# Designing an antibody against a DUF4911 protein

The target is a DUF4911 domain-containing protein from Desulfobacterales. Its binding site is mostly helical, with hydrophobic side chains flanked by lysines and aspartates.

Target sequence: MQSVLKEYMVDKTKIGFIRFIFEAYEGIAVVTTLEAGTGHIRLAMPPDRQEEVNMVTQALKKDFYFEPR

Starting antibody Fv: VH: EVQLLESGGGLVQPGGSLRLSCAASGFTFSDYYMSWVRQAPGKGLEWVSSIWANTGWTYYADSVKGRFTISRDNSKNTLYLQMNSLRAEDTAVYYCARAQGGNKYSGFGLGVWGQGTTVTVSS VL: QAVLTQPASLSASPGASASLTCTLRSGINVGDHLIYWYQQKPGSPPQYLLRYYSDSDKQQGSGVPSRFSGSKDASANAGILLISGLQSEDEADYYCMIEHGPAFVFGGGTKLTVL

A model of the two together, with the target as the first chain:
């Protein structure tokens, strides 16, 4: 089963924290920085973990800029 | 006017406990990440703990994990630090600090500082 | 190895400039971080001076004179605080800080002496 890729625009100062969060959450998503200066990132996740990843991204957007691309 | 006022410092023996408070005014307290930073006599600044505004997630320096607990009461505009199993190296001035902006502001940098409260751990 | 390294002391004459460095540990790229700067005078809490990400993304603290400015030296992997036109009241301890994962990390501080 191939990984699901989703792109986001985030607060660029939080990319390191976003990596920390997903690593601490059993590594359910891998964060790739597509363009650091604009906060453009990609999350790679197993298809069966998409709901858990969505719960995390929805929590993060309560506290800083984190929007789907 | 934004104000942070720490209280609850004092002299305590090793192994003891102490609870610090930080009364906040002049801003919407529930919108802001809050932190504790300490400074031992003659030493530099050391981040102790932070609590997030909306998620309420808490993080701690390795030196205090398992001994200190940060919390907040948004209805009282108050930040707390429960300090247990105190050690001599916890002796410091403890500052309450607020992030520069609310939950939509880029960066969590510490923009507003209180005057500090002194904790002395000595036998 | 310390996450942030600052020289312990620096001296400069009134009217001159002081360049205070904040070097990030190998493996942490200065280009990815907001560098925060704080001033602390004896007996007082730290005060926010400024932050610097890039020339198009920086912020001066309220009431902080324009003679204080931030920059980065990518080849040295360092943040820079420049204080020009030094005055006697600039004599203080200066700390840099970054967000690193969930933590805030401070440098050890530089004591600036104005002759």
């Amino acid at each position: 089963m191939q990984s699901v890729l989703k792109e986001y625009m985030v607060d660029k100062t939080k990319i390191g924290f976003i990596r920390f969060i997903f690593e601490a959450y059993e590594g359910i998503a891998v964060v790739t920085t597509l363009e650091a200066g604009t906060g453009h990132i990609r999350l790679a996740m197993p298809p069966d973990r998409q709901e858990e990843v969505n719960m995390v991204t929805q929590a993060l957007k309560k506290d800083f800029y984190f929007e789907p691309r | 006017e934004v104000q942070l006022l720490e209280s609850g410092g004092g002299l305590v023996q090793p192994g003891g406990s102490l609870r610090l408070s930080c009364a906040a005014s002049g801003f919407t307290f529930s919108d802001y990440y809050m932190s504790w930073v300490r400074q031992a006599p003659g030493k530099g600044l050391e981040w102790v703990s932070s609590i997030w505004a909306n998620t309420g997630w808490t993080y701690y320096a390795d030196s205090v994990k398992g001994r200190f607990t940060i919390s907040r009461d948004n209805s009282k505009n108050t930040l707390y630090l429960q300090m247990n199993s105190l050690r001599a190296e916890d002796t410091a001035v403890y500052y309450c600090a607020r992030a520069q902006g609310g939950n939509k502001y880029s960066g969590f940098g510490l923009g507003v500082w209180g005057q500090g409260t002194t904790v002395t751990v000595s036998s | 190895q310390a996450v942030l390294t600052q020289p312990a002391s620096l001296s400069a004459s009134p009217g001159a400039s002081a360049s205070l460095t904040c070097t990030l540990r190998s493996g942490i790229n200065v280009g990815d971080h907001l560098i925060y700067w704080y001033q602390q005078k004896p007996g007082s809490p730290p005060q926010y001076l400024l932050r610097y990400y890039s020339d198009s993304d920086k912020q001066q603290g309220s009431g902080v004179p324009s003679r204080f400015s931030g920059s980065k030296d990518a080849s040295a992997n360092a943040g820079i605080l420049l204080i020009s036109g030094l005055q006697s009241e600039d004599e203080a301890d200066y700390y840099c800080m970054i967000e690193h994962g969930p933590a805030f990390v401070f440098g050890g501080g530089t004591k600036l002496t104005v002759l």

All structures and binding changes here come from a model's assessment of each variant's interface, and none is measured. HC and LC mark the antibody's heavy and light chains, while residues without either prefix belong to the target. Numbering runs sequentially along each chain. Each candidate is built from, and compared with, the best design so far, called the incumbent.

## HC S106K

Problem: HC S106, in CDR-H3, hydrogen-bonds to target D11. How does a lysine fare beside this acidic residue?

Solution: The candidate is predicted to bind more weakly, so the starting design stays. The lysine cannot be placed reliably, which leaves the loss without a structural explanation.

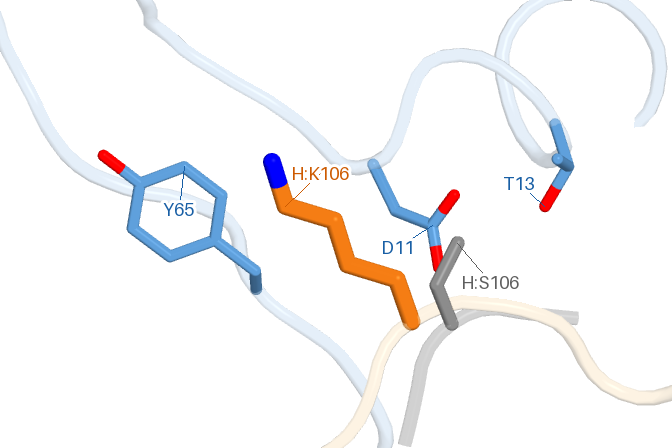
HC S106K near target D11, T13 and Y65, with the old side chain gray, the new one orange and target residues blue. These views use one predicted model apiece and draw its polar contacts as dashes; some don't hold up in repeat predictions, and the text doesn't count them.

## HC F108H

Problem: HC F108, in CDR-H3, rests against target K14. What happens when histidine takes its place?

Solution: Computed binding goes up, and this becomes the incumbent. Histidine keeps the packing and adds a hydrogen bond to K14, suggesting that a polar ring suits both the lysine's hydrocarbon stem and its charged tip. Elsewhere, HC T55 gains contact with D63 and HC K104 with F64, while HC N54 loses a hydrogen bond to D63.

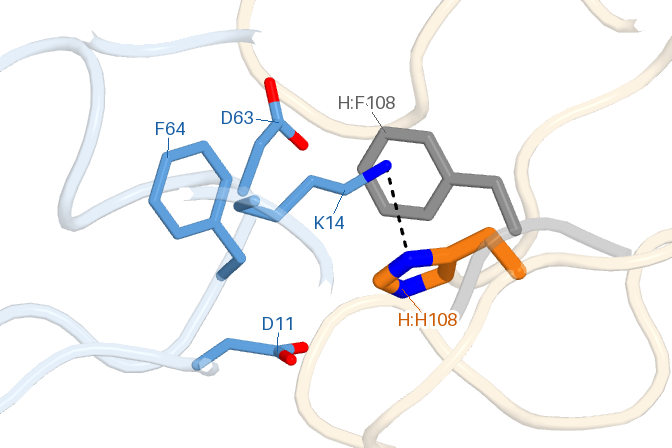
HC F108H with target D11, K14, D63 and F64.

## HC Y59W and HC Y105E

Problem: HC Y59, in CDR-H2, lies against target F17, while HC Y105, in CDR-H3, only grazes D11. What follows when they become tryptophan and glutamate, respectively?

Solution: The pair brings a predicted gain, and both are carried forward. Tryptophan reaches F20 as well as F17, while glutamate remains marginal at D11. HC N103 gains a hydrogen bond to D63, and HC K104 settles against K62 and D63. Broader aromatic contact is a plausible cause, but neither replacement is tested alone.

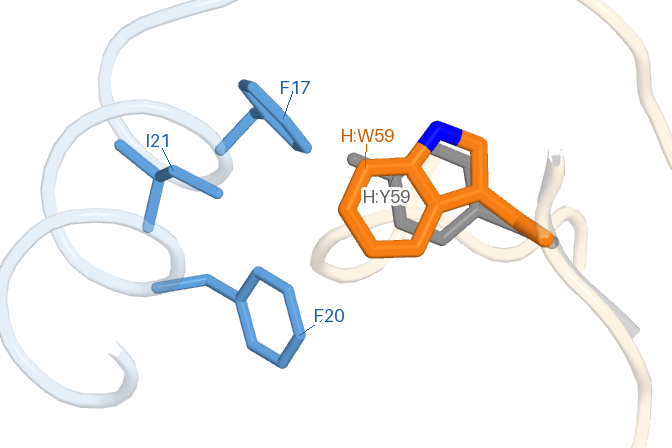
HC Y59W with target F17, F20 and I21.

## LC L34D

Problem: LC L34, in CDR-L1, sits against target T13. What does aspartate do here?

Solution: The predicted loss is large, and leucine stays. Aspartate hardly reaches T13, the HC S106 bond to D11 disappears, and HC T55 loses contact with K62. A short, charged side chain probably cannot supply leucine's packing.

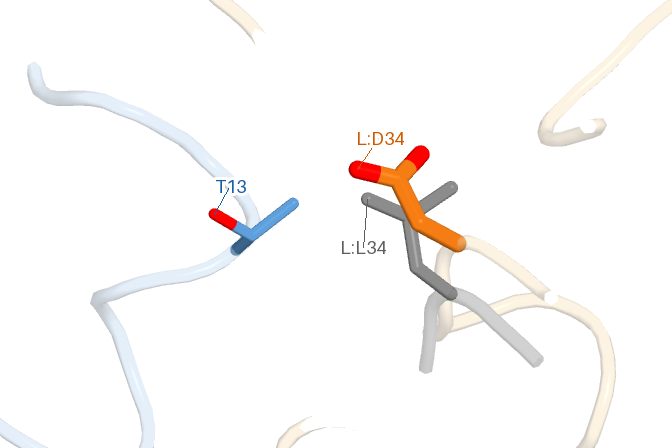
LC L34D beside target T13.

## HC N103D

Problem: HC N103, in CDR-H3, hydrogen-bonds to the backbone of target K62 and both bonds to and packs against D63. How does the similarly shaped aspartate compare?

Solution: Computed binding drops sharply, so the incumbent stands. The replacement puts a negative charge beside D63, and HC K104 loses its packing with K62 and D63. Repulsion and the loss of the amide's hydrogen bonds likely both contribute.

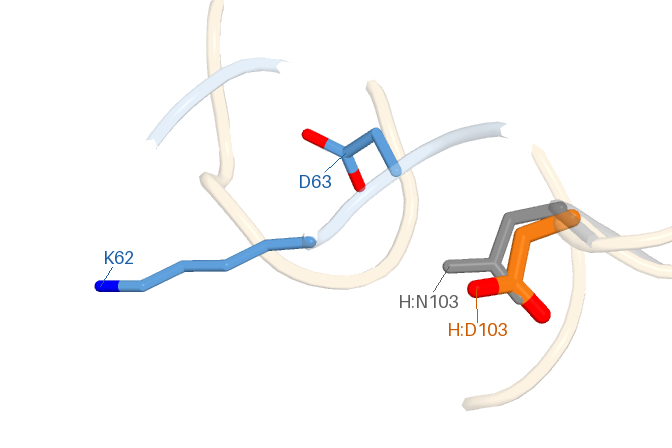
HC N103D with target K62 and D63.

## LC L34N

Problem: LC L34, which contacts target T13, now becomes asparagine. What does a neutral polar group change?

Solution: This candidate is expected to be a much weaker binder and is set aside. Asparagine only brushes T13, and HC K104 loses contact with D63. Since both aspartate and asparagine fare badly, lost hydrophobic packing is a likelier explanation than charge alone.

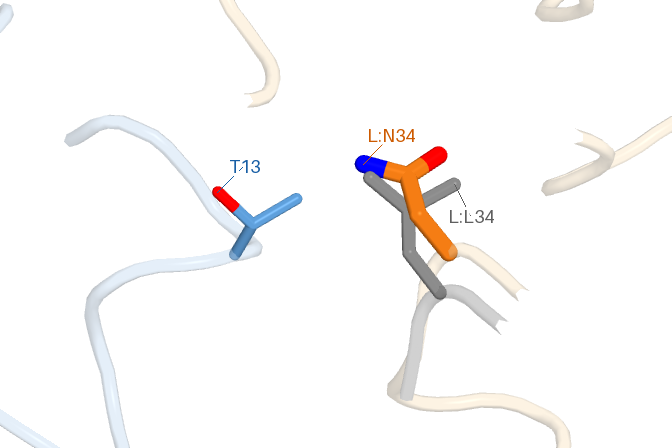
LC L34N beside target T13.

## LC Y53W

Problem: LC Y53, in CDR-L2, leans on target K12. How does the larger tryptophan fare?

Solution: It is predicted to bind more tightly and joins the incumbent. Tryptophan covers both K12 and T13, and LC E99 adds packing to its salt bridge with K14. The wider ring probably makes fuller use of the nonpolar parts of K12 and T13.

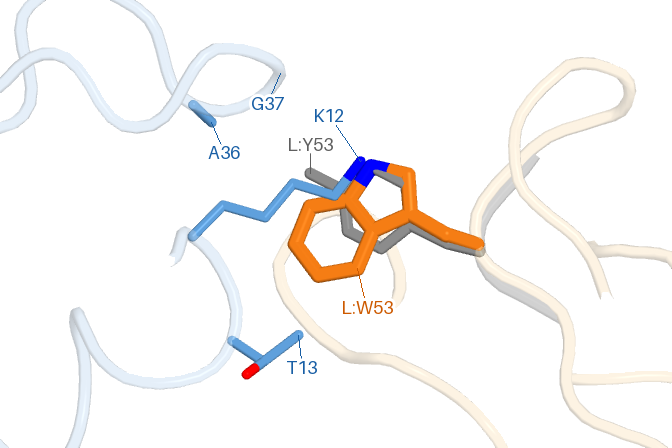
LC Y53W with target K12, T13, A36 and G37.

## HC T55M

Problem: HC T55, in CDR-H2, touches target K62 and D63, and hydrogen-bonds to D63 through both backbone and side chain. What is the effect of methionine?

Solution: Computed binding goes down steeply, and threonine is retained. The antibody shifts on the target, with methionine lying against A59. HC W52 gains contacts with A59, L60 and D63, but HC Y33 loses its hold on K14 and D63. The small hydroxyl-bearing residue seems to help position the loop.

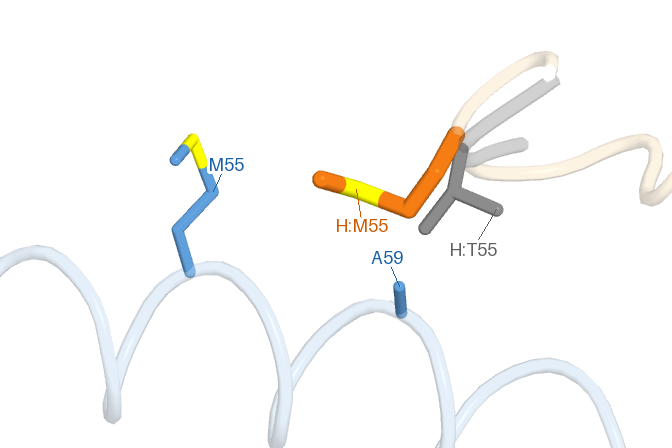
HC T55M with the target's own M55 and A59, the old binder overlaid on the new pose.

## LC D57Q

Problem: LC D57, in CDR-L2, forms a salt bridge with target K12. What happens with glutamine?

Solution: There is a large predicted loss, so aspartate stays. Glutamine hydrogen-bonds to K12, which apparently cannot make up for the charge pairing. Contacts also lapse between HC Y33 and K14, HC A53 and D63, and HC K104 and F64.

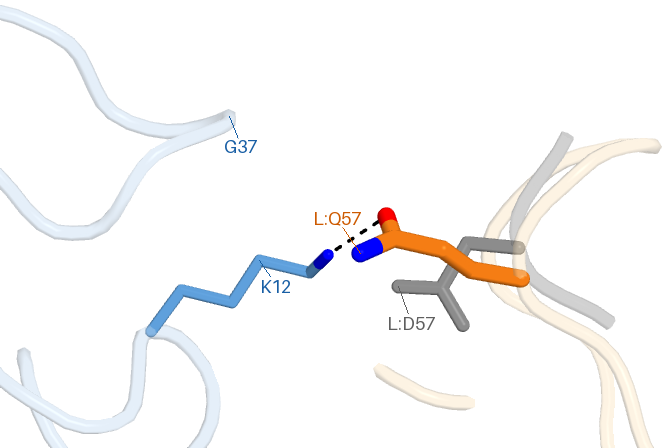
LC D57Q with target K12 and G37.

## HC A53L and HC N103H

Problem: HC A53, in CDR-H2, hydrogen-bonds through its backbone to target D63, while HC N103 bonds to D63 and the K62 backbone. How do leucine and histidine, respectively, perform?

Solution: The candidate is predicted to bind far more weakly, and neither replacement is kept. Leucine preserves the backbone bond. Histidine touches D63 and bonds to its backbone but lets go of K62, and HC Y33 and HC T55 lose packing. The extra bulk may crowd this region, though the two effects cannot be separated.

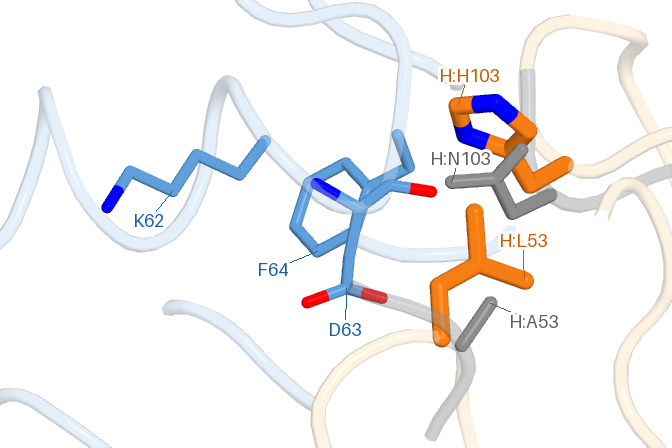
HC N103H and HC A53L with target K62, D63 and F64.

## HC W52Y

Problem: HC W52, in CDR-H2, nestles against target F17, D63 and F64. How does tyrosine compare?

Solution: Computed binding goes down, leaving the incumbent in place. Tyrosine keeps F17 and D63 but misses F64, and HC N103 loses its hydrogen bond to D63. A single ring appears too small to span all three residues.

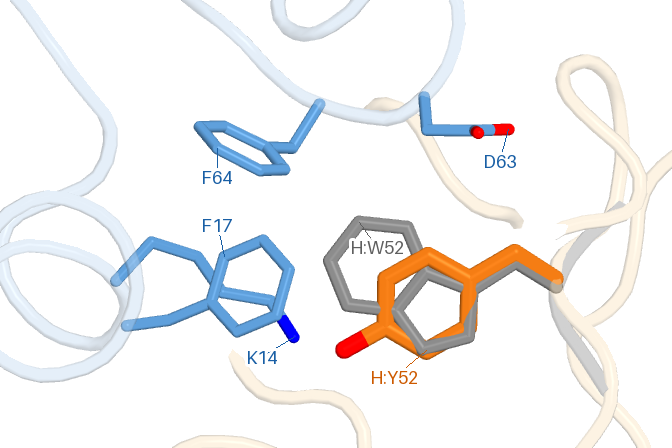
HC W52Y with target K14, F17, D63 and F64.

## LC G101S

Problem: LC G101, in CDR-L3, makes only glancing contact with target F17 and F20. What follows from a serine here?

Solution: The result is expected to be a far weaker binder, so glycine remains. Serine meets F20, but HC W57 loses F17, HC K104 loses F64, and HC N103 loses its bond to D63. Even a small side chain may disturb the loop's shape or its seating on the target.

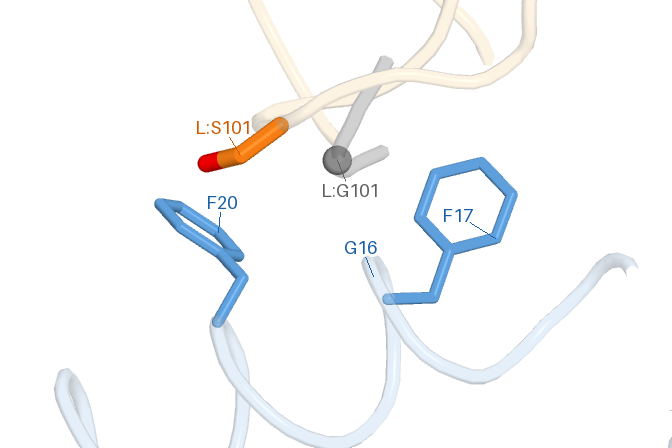
LC G101S with target G16, F17 and F20.

## HC Y33N and HC E105H

Problem: HC Y33, in CDR-H1, packs against target K14 and D63 and hydrogen-bonds to the D63 backbone. HC E105 only skims D11. What do asparagine and histidine, respectively, bring?

Solution: Together they give a large predicted loss and are dropped. Asparagine scarcely reaches D63, and histidine stays peripheral at D11. HC A53 and HC N103 lose bonds to D63, and HC K104 loses F64. Removing the tyrosine plausibly matters, but the histidine may contribute too.

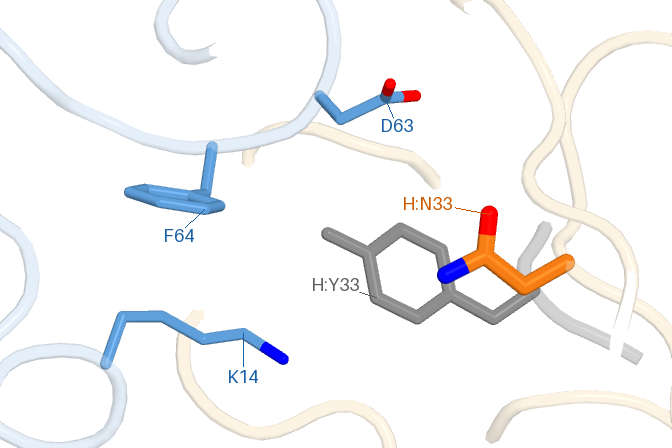
HC Y33N with target K14, D63 and F64.

## HC Y33I

Problem: HC Y33, spanning target K14 and D63, is now replaced on its own. How does isoleucine fare?

Solution: It is predicted to bind more weakly, so tyrosine stays. Isoleucine finds no lasting contact with the target. The HC N103 bond to D63 also goes, as does the packing of HC K104 on F64 and LC E99 on K14. Hydrophobicity alone seems no substitute for tyrosine's reach and hydroxyl.

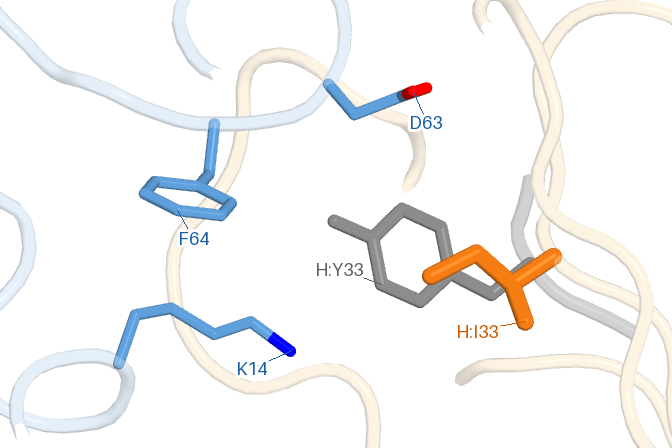
HC Y33I with target K14, D63 and F64.

## HC W52V

Problem: HC W52 contacts target F17, D63 and F64. What happens with the compact, branched valine?

Solution: Computed binding falls a long way, and tryptophan is kept. Valine touches only D63. The HC G107 backbone gains a hydrogen bond to T13, but HC N54 loses packing with K62 and HC N103 its bond to D63. Alongside the milder loss with tyrosine, this suggests that covering both phenylalanines matters.

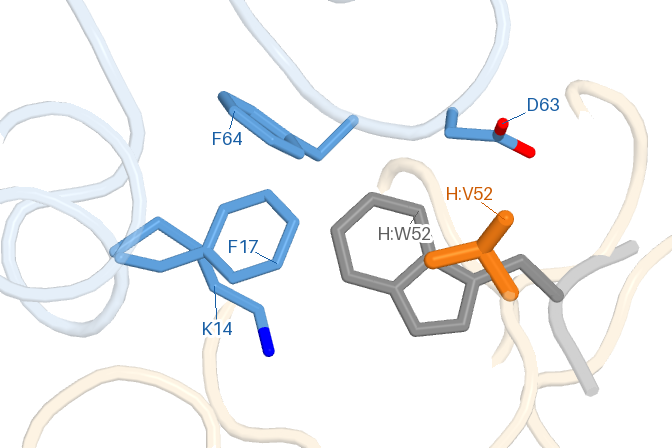
HC W52V with target K14, F17, D63 and F64.

## The final design and what the predictions favor

The best design carries HC Y59W, HC Y105E, HC F108H and LC Y53W, and is predicted to bind much more tightly than the start, with a confidently modelled interface.

Final sequence: VH: EVQLLESGGGLVQPGGSLRLSCAASGFTFSDYYMSWVRQAPGKGLEWVSSIWANTGWTWYADSVKGRFTISRDNSKNTLYLQMNSLRAEDTAVYYCARAQGGNKESGHGLGVWGQGTTVTVSS VL: QAVLTQPASLSASPGASASLTCTLRSGINVGDHLIYWYQQKPGSPPQYLLRYWSDSDKQQGSGVPSRFSGSKDASANAGILLISGLQSEDEADYYCMIEHGPAFVFGGGTKLTVL

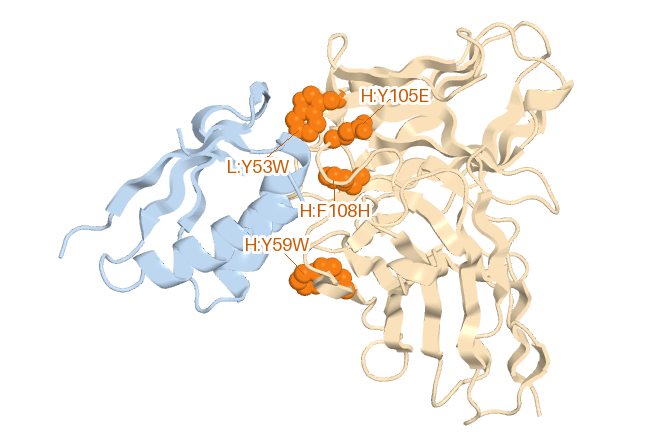
The final complex, with the target pale blue, the binder pale orange and side chains that differ from the start as orange spheres.

The predictions favor broad aromatic rings over target F17, F20 and F64, most clearly tryptophan at HC 52. HC W57 and HC W59 also cover this patch, although the latter's predicted benefit is seen only together with HC E105.

Along target D11 to K14, they favor a mix of packing and polar partners: serine at HC 106 for D11, tryptophan at LC 53 and an acid at LC 57 for K12, leucine at LC 34 for T13, and histidine at HC 108, alongside LC E99, for K14.

Around target K62 and D63, they favor neutral hydrogen-bonding side chains: HC Y33, HC T55 and HC N103. They argue against adding negative charge or bulk there, shrinking the contacting aromatics, placing short polar residues at LC 34, neutralizing LC D57, or giving LC G101 even serine's small side chain.